The target was RNA polymerase subunit sigma-70 from bacteria, or possibly a single domain of it.

Target sequence: MDSRLDKIYKQHGKYVYNVALGMLRNRDDAQDVTQNVFIKLHNSLDSFRGDADIKTYLYRMAINSSIDYIRRQSTHRDKLEKMEPETTVSMPDNLSFYSFIDKLDDDHKAVLLLSEIGGFKYEEIAEILQTKTGTVKSRASRAIVKLRDILAKEVLK

Starting binder sequence: SKELLQKEIEDVFEILQRLLEKLREEFEEDEDDDDEDGWEEFAAVQDESIDEMLKKIREKLKQ

Structure prediction before any mutation:
């Protein structure tokens, strides 16, 4: 029935949404990505044997769908868009983290989001992103250096 | 709103410190890794200059 899917959604839905939100910086788009991820999971649920495979699948789809949205946004940039309902809906989340990482390349941003929001080790992130662990560590290192520079600019000057 | 910006900066600083610690732990566990791509990035996070910059940031935040 839907109890297995419901359990998975309760465990991961918020984190999948927040990863997509970090990538897209748009609540409606993040919600669309989250819905599509769980619809695809529902259609594939019987093919999974363990929770680890399901986690990899969920977060891989979340990242891949978010990148597809970004790519489409850059193609149809006519745009200024009603994407911004009105600035500053009072939102008590970690908006500052998302705004600080917004200047990072998508590959670096994905690593930080999976690490901080998803709680994954770098080996797990490599599996999710279908790349080498060394590549993930390199992306994390570069992202940390860039984040430090952004932070120093805000704090020291 | 300046108090909110200060708090937001402190939160990002704490996240940055967690990320750095996690990466350094992963680097130490990976002693047989011959991956020389990205070696320079690994060296940057092991370098004392990043720790020095973080110390300056922390001192400024205390003001």
């Amino acid at each position: 029935m839907d109890s297995r899917l419901d359990k998975i959604y309760k465990q991961h839905g918020k984190y999948v949404y927040n990863v997509a939100l970090g990538m897209l910086r748009n609540r409606d788009d993040a919600q669309d990505v989250t819905q599509n991820v769980f619809i695809k999971l529902h259609n594939s649920l019987d093919s999974f044997r363990g929770d680890a495979d399901i986690k990899t699948y969920l977060y891989r789809m979340a990242i891949n769908s978010s990148i597809d949205y970004i790519r489409r946004q850059s193609t149809h940039r006519d745009k200024l868009e009603k994407m911004e309902p009105e600035t500053t809906v009072s939102m008590p989340d970690n908006l500052s983290f998302y705004s600080f990482i917004d200047k990072l390349d998508d590959d670096h941003k994905a690593v930080l989001l999976l690490s901080e929001i998803g709680g994954f080790k770098y080996e797990e992130i490599a599996e999710i992103l279908q790349t080498k662990t060394g590549t993930v560590k390199s992306r994390a290192s570069r992202a940390i250096v860039k984040l430090r520079d952004i932070l120093a600019k805000e704090v020291l000057k | 709103s300046k108090e909110l910006l200060q708090k937001e900066i402190e939160d990002v600083f704490e996240i940055l410190q967690r990320l750095l610690e996690k990466l350094r732990e992963e680097f130490e566990e990976d002693e047989d890794d011959d991956d020389e791509d990205g070696w320079e990035e690994f060296a940057a996070v092991q370098d004392e200059s990043i720790d020095e910059m973080l110390k300056k940031i922390r001192e400024k935040l205390k003001q």

All structures and outcomes described here were computed, and none has been tested by experiment.

The first mutant combined I9V and F42H. In the binder's first helix, I9 packed against target L151 and V155, while F42, in the second helix, only grazed target S141. With these swapped in, predicted binding was about that of the parent, the best design so far, which was therefore retained. V9 kept target L151 but lost V155, and H42 still grazed S141, so the lost contact apparently mattered little.

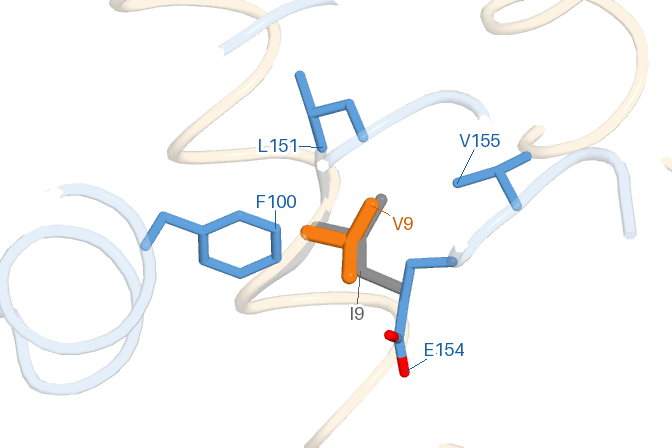
I9V near target F100, L151, E154 and V155, with the old side chain in gray, the new in orange and target residues in blue. Throughout, dashed lines are the polar contacts of just the one model drawn; the description keeps to bonds found in a majority of the models.

The next mutant carried L16R and F27D, both in the first helix. L16 lay against target I144, L147 and R148, and F27 brushed target K137. Compared with the parent, it showed a large loss of predicted affinity, and no reliable binding arrangement emerged. Arginine probably suited position 16 poorly, bringing a positive charge among hydrophobic side chains and close to target R148, although F27D may have contributed.

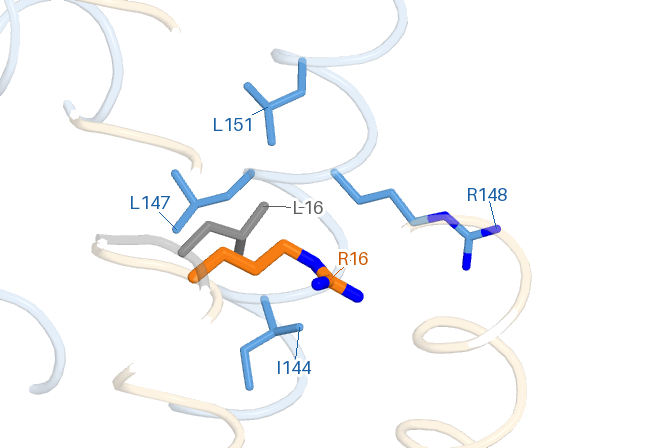
L16R near target I144, L147, R148 and L151.

F13K and K60R altered one residue in each helix. F13 rested on target L151, and K60 on target V155 and L156. Their effect was to reduce predicted binding sharply, leaving the binder's placement uncertain. Lysine to arginine preserves charge, so the likelier cause was F13K, which put a charged group where an aromatic ring had covered a leucine.

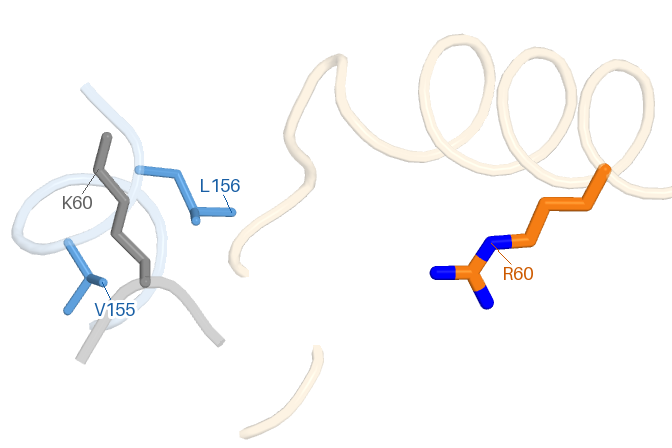
K60R near target V155 and L156, with the mutant laid onto the parent's pose.

R18Y and L19K changed neighbors in the first helix. R18 formed a salt bridge with target E116, and L19 packed against target L112, E116 and I144. Swapping them in gave a far weaker predicted binder with no dependable docking position. Tyrosine cannot form the salt bridge, and lysine is costly to bury between hydrophobic residues, so either replacement could have been responsible.

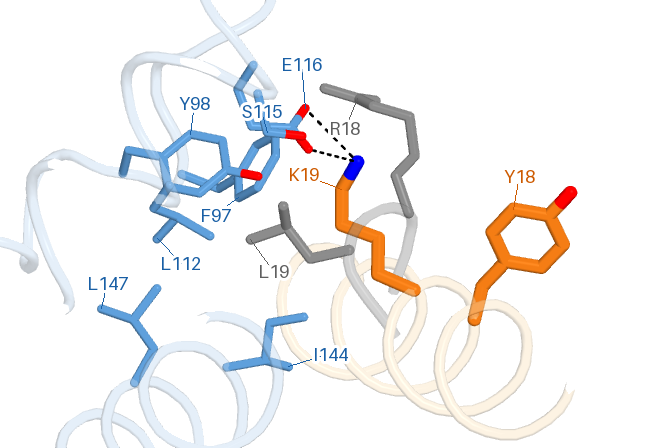
L19K and R18Y near target F97, L112, S115, E116, I144 and L147.

L16R was then paired with F42I. L16 contacted target I144, L147 and R148, whereas F42 hardly reached target S141. Relative to the parent, predicted affinity fell steeply, and the complex could not be modelled with confidence. The same result with different partner replacements strengthened the inference that position 16 did not accept arginine.

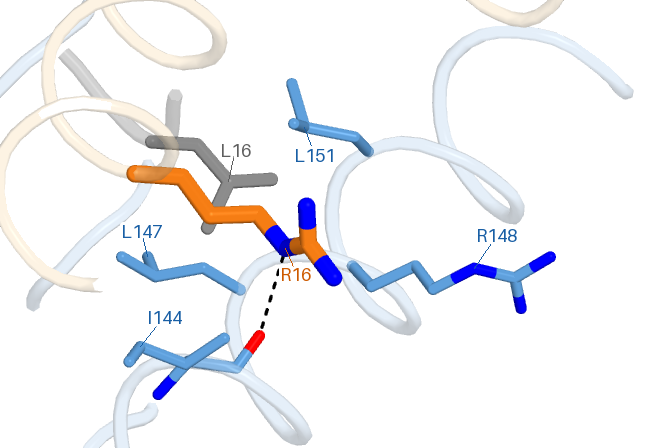
L16R beside target I144, L147, R148 and L151.

Another mutant joined L23E with L61V. L23, in the first helix, sat among target Y122, K137, A140, S141 and I144, and L61, near the binder's C-terminus, touched target V155. The pair greatly reduced predicted binding and yielded no trustworthy placement. Burying a carboxylate in the largely uncharged site around position 23 seemed a likelier cause than shortening a peripheral leucine.

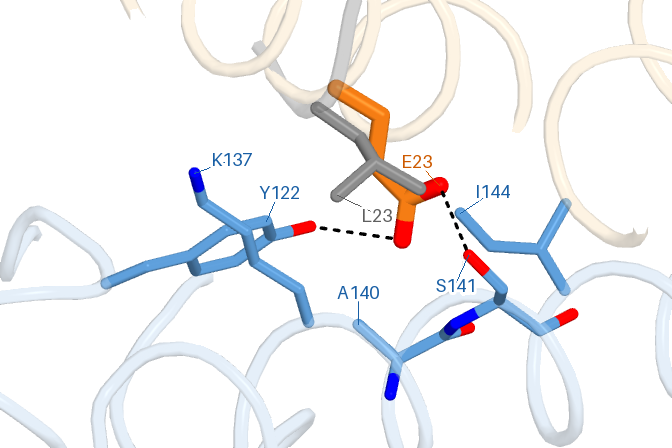
L23E near target Y122, K137, A140, S141 and I144.

V12I and E41V came next. V12, in the first helix, packed against target S96, F100 and L151, and E41, in the second, made a salt bridge with target R142. With both swapped in, the binder was predicted to bind much like the parent, which still stood. I12 kept the same partners, and V41 lay against target S141 and R142. The salt bridge appeared dispensable.

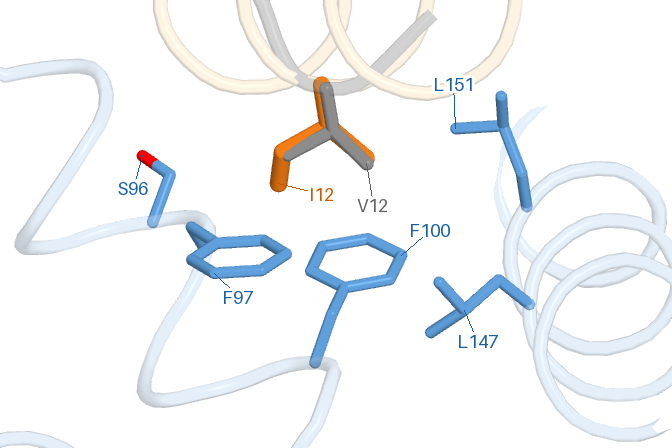
V12I near target S96, F97, F100, L147 and L151.

V12T and F13L were made together in the first helix, where V12 touched target S96, F100 and L151, and F13 touched L151. Compared with the parent, this mutant gained predicted affinity, and it became the new parent. T12 exchanged target S96 for F97 and L147 while keeping F100 and L151, and L13 still covered L151. Binder I9 also reached target F100, and binder E26 hydrogen-bonded to the backbone of target Y122. Threonine is about the size of valine, so the smaller residue at 13 may have let the helix settle differently, but neither replacement was tested alone.

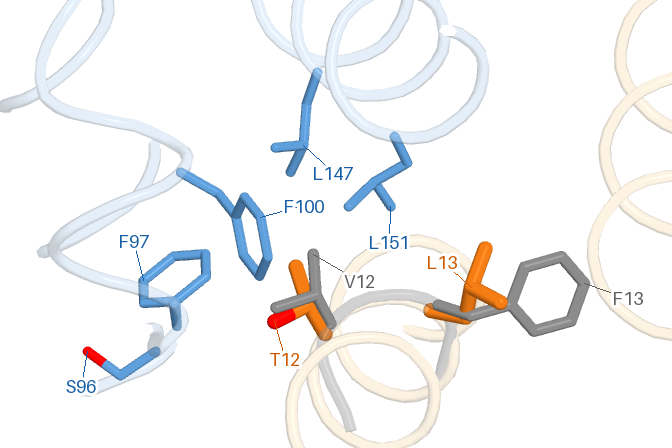
V12T and F13L near target S96, F97, F100, L147 and L151.

E41K and E52K reversed two charges in the second helix. E41 paired with target R142, and E52 had no lasting contact with the target. The replacements left predicted binding essentially as it was and were not carried forward. Neither lysine engaged the target steadily, again suggesting that the salt bridge contributed little.

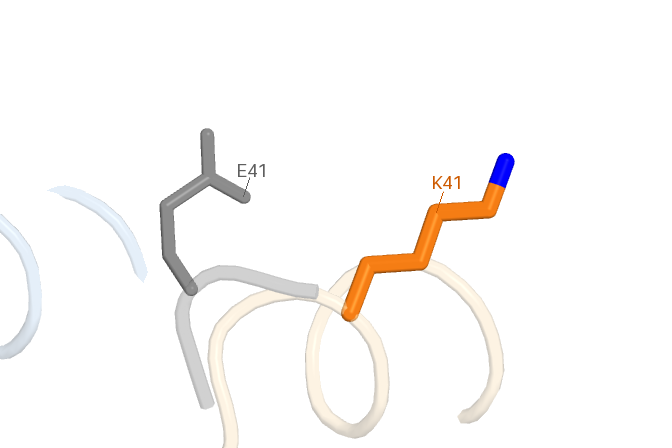
E41K, with the parent laid onto the mutant's pose and no target residue close enough to draw.

D37M and E41I replaced acidic residues with hydrophobic ones. D37, in the loop between the helices, skimmed target T135, and E41 was bridged to target R142. Swapping them in produced a binder of about the same predicted strength, so the parent was kept. M37 found no stable partner, and I41 rested on target S141. This edge of the interface seemed to offer little reward for hydrophobicity.

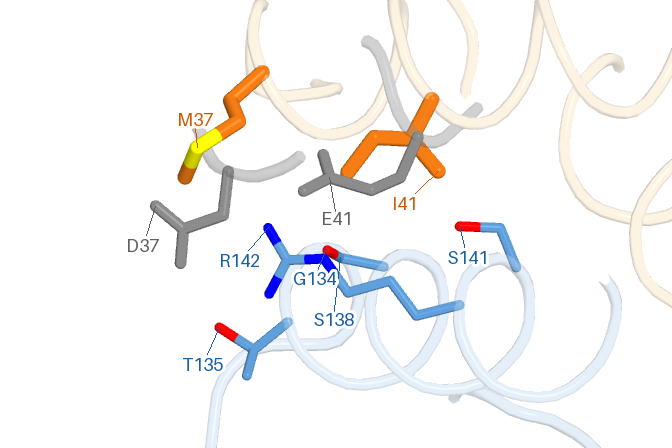
E41I and D37M near target G134, T135, S138, S141 and R142.

L16V was combined with K60R. L16 packed against target I144, L147 and R148, and K60 against target V155 and L156. Predicted affinity showed no real change from the parent, which remained in place. V16 retained only target L147, but binder L20 now reached target I144, perhaps compensating. R60 kept the lysine's partners. Position 16 thus seemed to tolerate a smaller hydrophobic residue, and the tolerance of K60R pointed to F13K as the cause of the earlier loss.

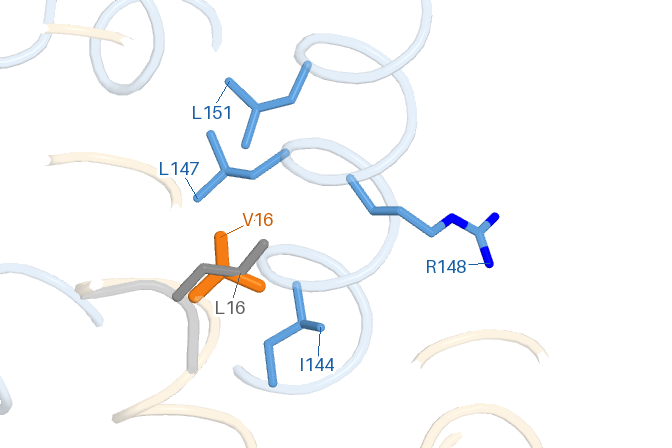
L16V near target I144, L147, R148 and L151.

E8F and E26D lay toward opposite ends of the first helix. E8 touched target S96, while E26 packed against target K121 and Y122 and hydrogen-bonded to the Y122 backbone. Together they reduced predicted binding. F8 added a contact with target F100, and the shorter D26 kept touching Y122 but traded its hydrogen bond for one from its own backbone to target K137. Binder T12 lost target F97 and L147. The new ring may have disturbed the packing around T12, though the two effects could not be separated.

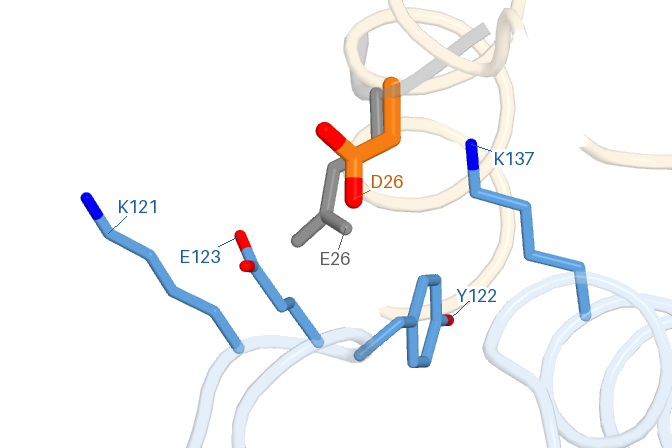
E26D near target K121, Y122, E123 and K137.

I9V was next paired with D30S. In this parent I9 contacted target F100 and V155, and D30, in the loop, formed a salt bridge with target K137. With these swapped in, predicted binding roughly matched that of the parent, which was retained. V9 kept both partners, while S30 only brushed the lysine. This ion pair was probably worth little, as is common where water competes for the charges.

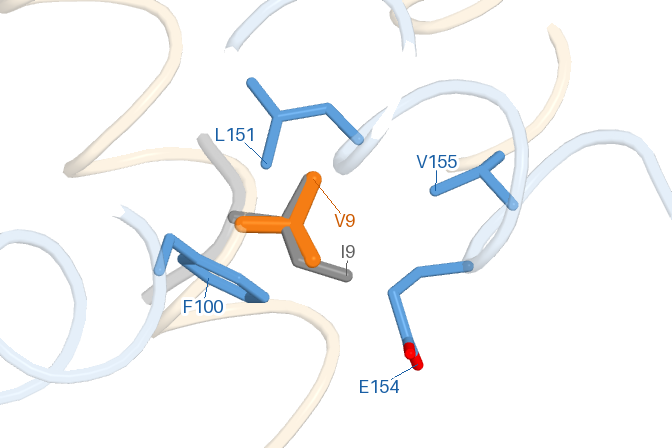
I9V beside target F100, L151, E154 and V155.

E36Q and L61F changed a loop residue with no persistent target contact and a second-helix residue that touched target V155. Compared with the parent, predicted affinity was about the same, and neither replacement was kept. Neither Q36 nor F61 held a contact with the target. The leucine's contact therefore looked expendable, which made L23E the more plausible cause of the loss seen alongside L61V.

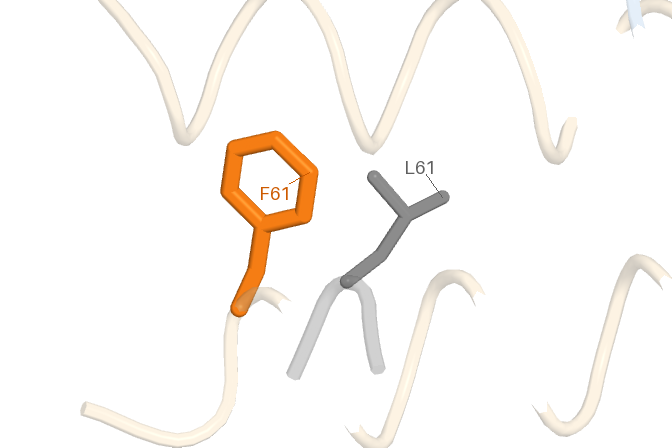
L61F, with the parent laid onto the mutant's pose and no target residue near enough to show.

I15V and E26I both fell in the first helix. I15 lay against target F97 and E116, and E26 against target K121 and Y122, with a hydrogen bond to the latter's backbone. The pair left predicted binding much as it was, and the parent stayed. V15 kept its partners and added target L112, while I26 packed against target Y122 and K137. Since the hydrogen bond was lost here too, its loss alone was unlikely to explain the result with E8F and E26D.

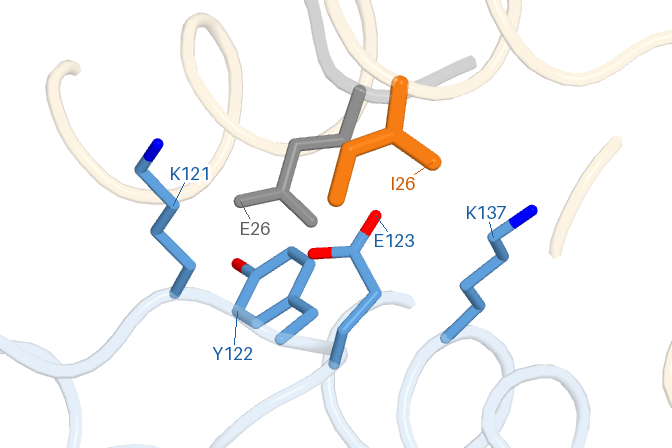
E26I near target K121, Y122, E123 and K137.

L23W and Q46M altered both helices. L23 was surrounded by target Y122, K137, A140, S141 and I144, whereas Q46 made no steady contact. Swapping them in gave a stronger predicted binder, which became the parent. W23 packed against target Y122, A140, S141 and I144 and hydrogen-bonded to the K137 backbone, as its indole NH allows and leucine's side chain does not. M46 reached target I144, V145 and R148, and binder F42 settled against target S141 and V145. Broader hydrophobic coverage of this target helix was the likely reason, although the credit could not be divided between the replacements.

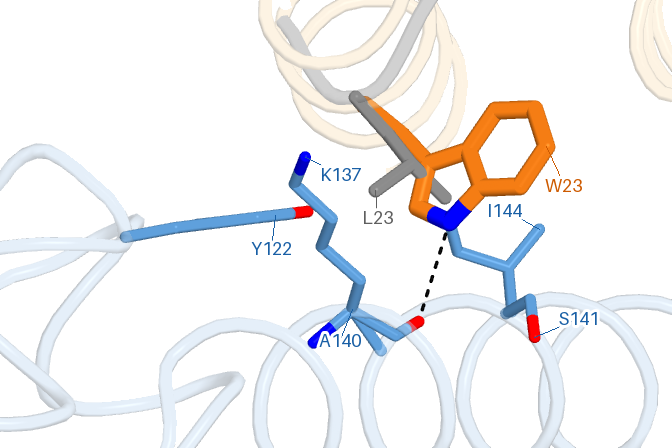
L23W near target Y122, K137, A140, S141 and I144.

E14L, in the first helix, and D34E, in the loop, replaced residues that had no consistent contact with the target. Against the parent, the mutant showed no appreciable change in predicted affinity and was set aside. Neither new side chain engaged the target, which probably explained the small effect.

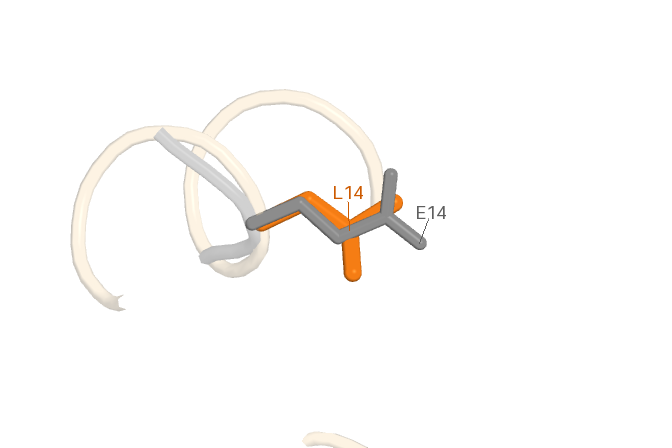
E14L, with no target residue close enough to draw.

K2R was combined with M53I. K2, at the start of the first helix, made no steady contact, while M53, in the second, packed against target R148, A152 and V155. The replacements cut predicted binding severely. R2 stayed clear of the target, and I53 kept R148 and A152 but lost V155, as did binder K56. Binder L5 and E8 also lost target L95. Branched isoleucine may have fitted less well than long, flexible methionine, but these modest shifts did not fully explain so large a drop.

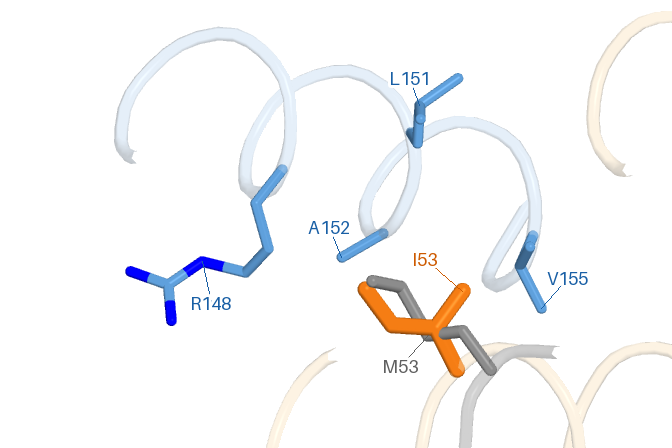
M53I near target R148, L151, A152 and V155.

The best design overall carried V12T, F13L, L23W and Q46M. It had a confidently modelled interface and was predicted to bind far better than the starting binder.

Final binder sequence: SKELLQKEIEDTLEILQRLLEKWREEFEEDEDDDDEDGWEEFAAVMDESIDEMLKKIREKLKQ

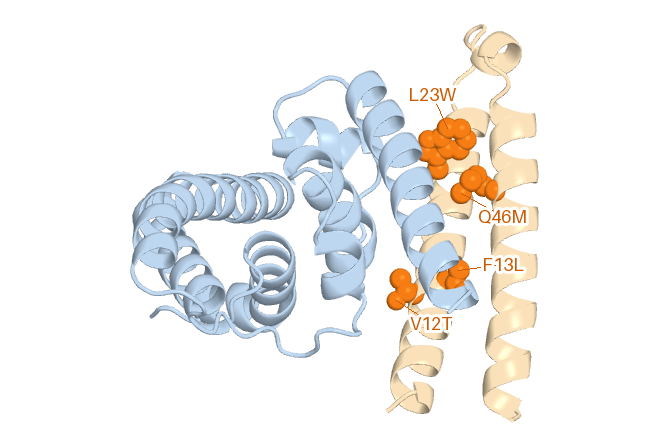
The whole final complex, with the target in pale blue, the binder in pale orange and side chains that differ from the start as orange spheres.

For this target, the predictions favored uncharged, mostly hydrophobic side chains along the binder's first helix. They preferred threonine at 12 together with leucine at 13, facing the target patch of F97, F100, L147 and L151. Leucine or valine at 16 and leucine at 19 suited the surface formed by target L112, I144 and L147. Tryptophan at 23, beside target Y122 and A140, was favored together with methionine at 46, over target I144 and V145. Methionine also seemed worth keeping at 53, against target R148, A152 and V155.

Among the binder's polar contacts, those of R18 with target E116 and K22 with target S115 persisted, but their individual value was not established. The salt bridges from binder positions 30 and 41 appeared optional, and positions 9, 15, 60 and 61 accepted modest changes. The predictions argued chiefly against charged residues at binder positions 13, 16, 19 and 23, and more tentatively against isoleucine at 53 and the pairing of phenylalanine at 8 with aspartate at 26.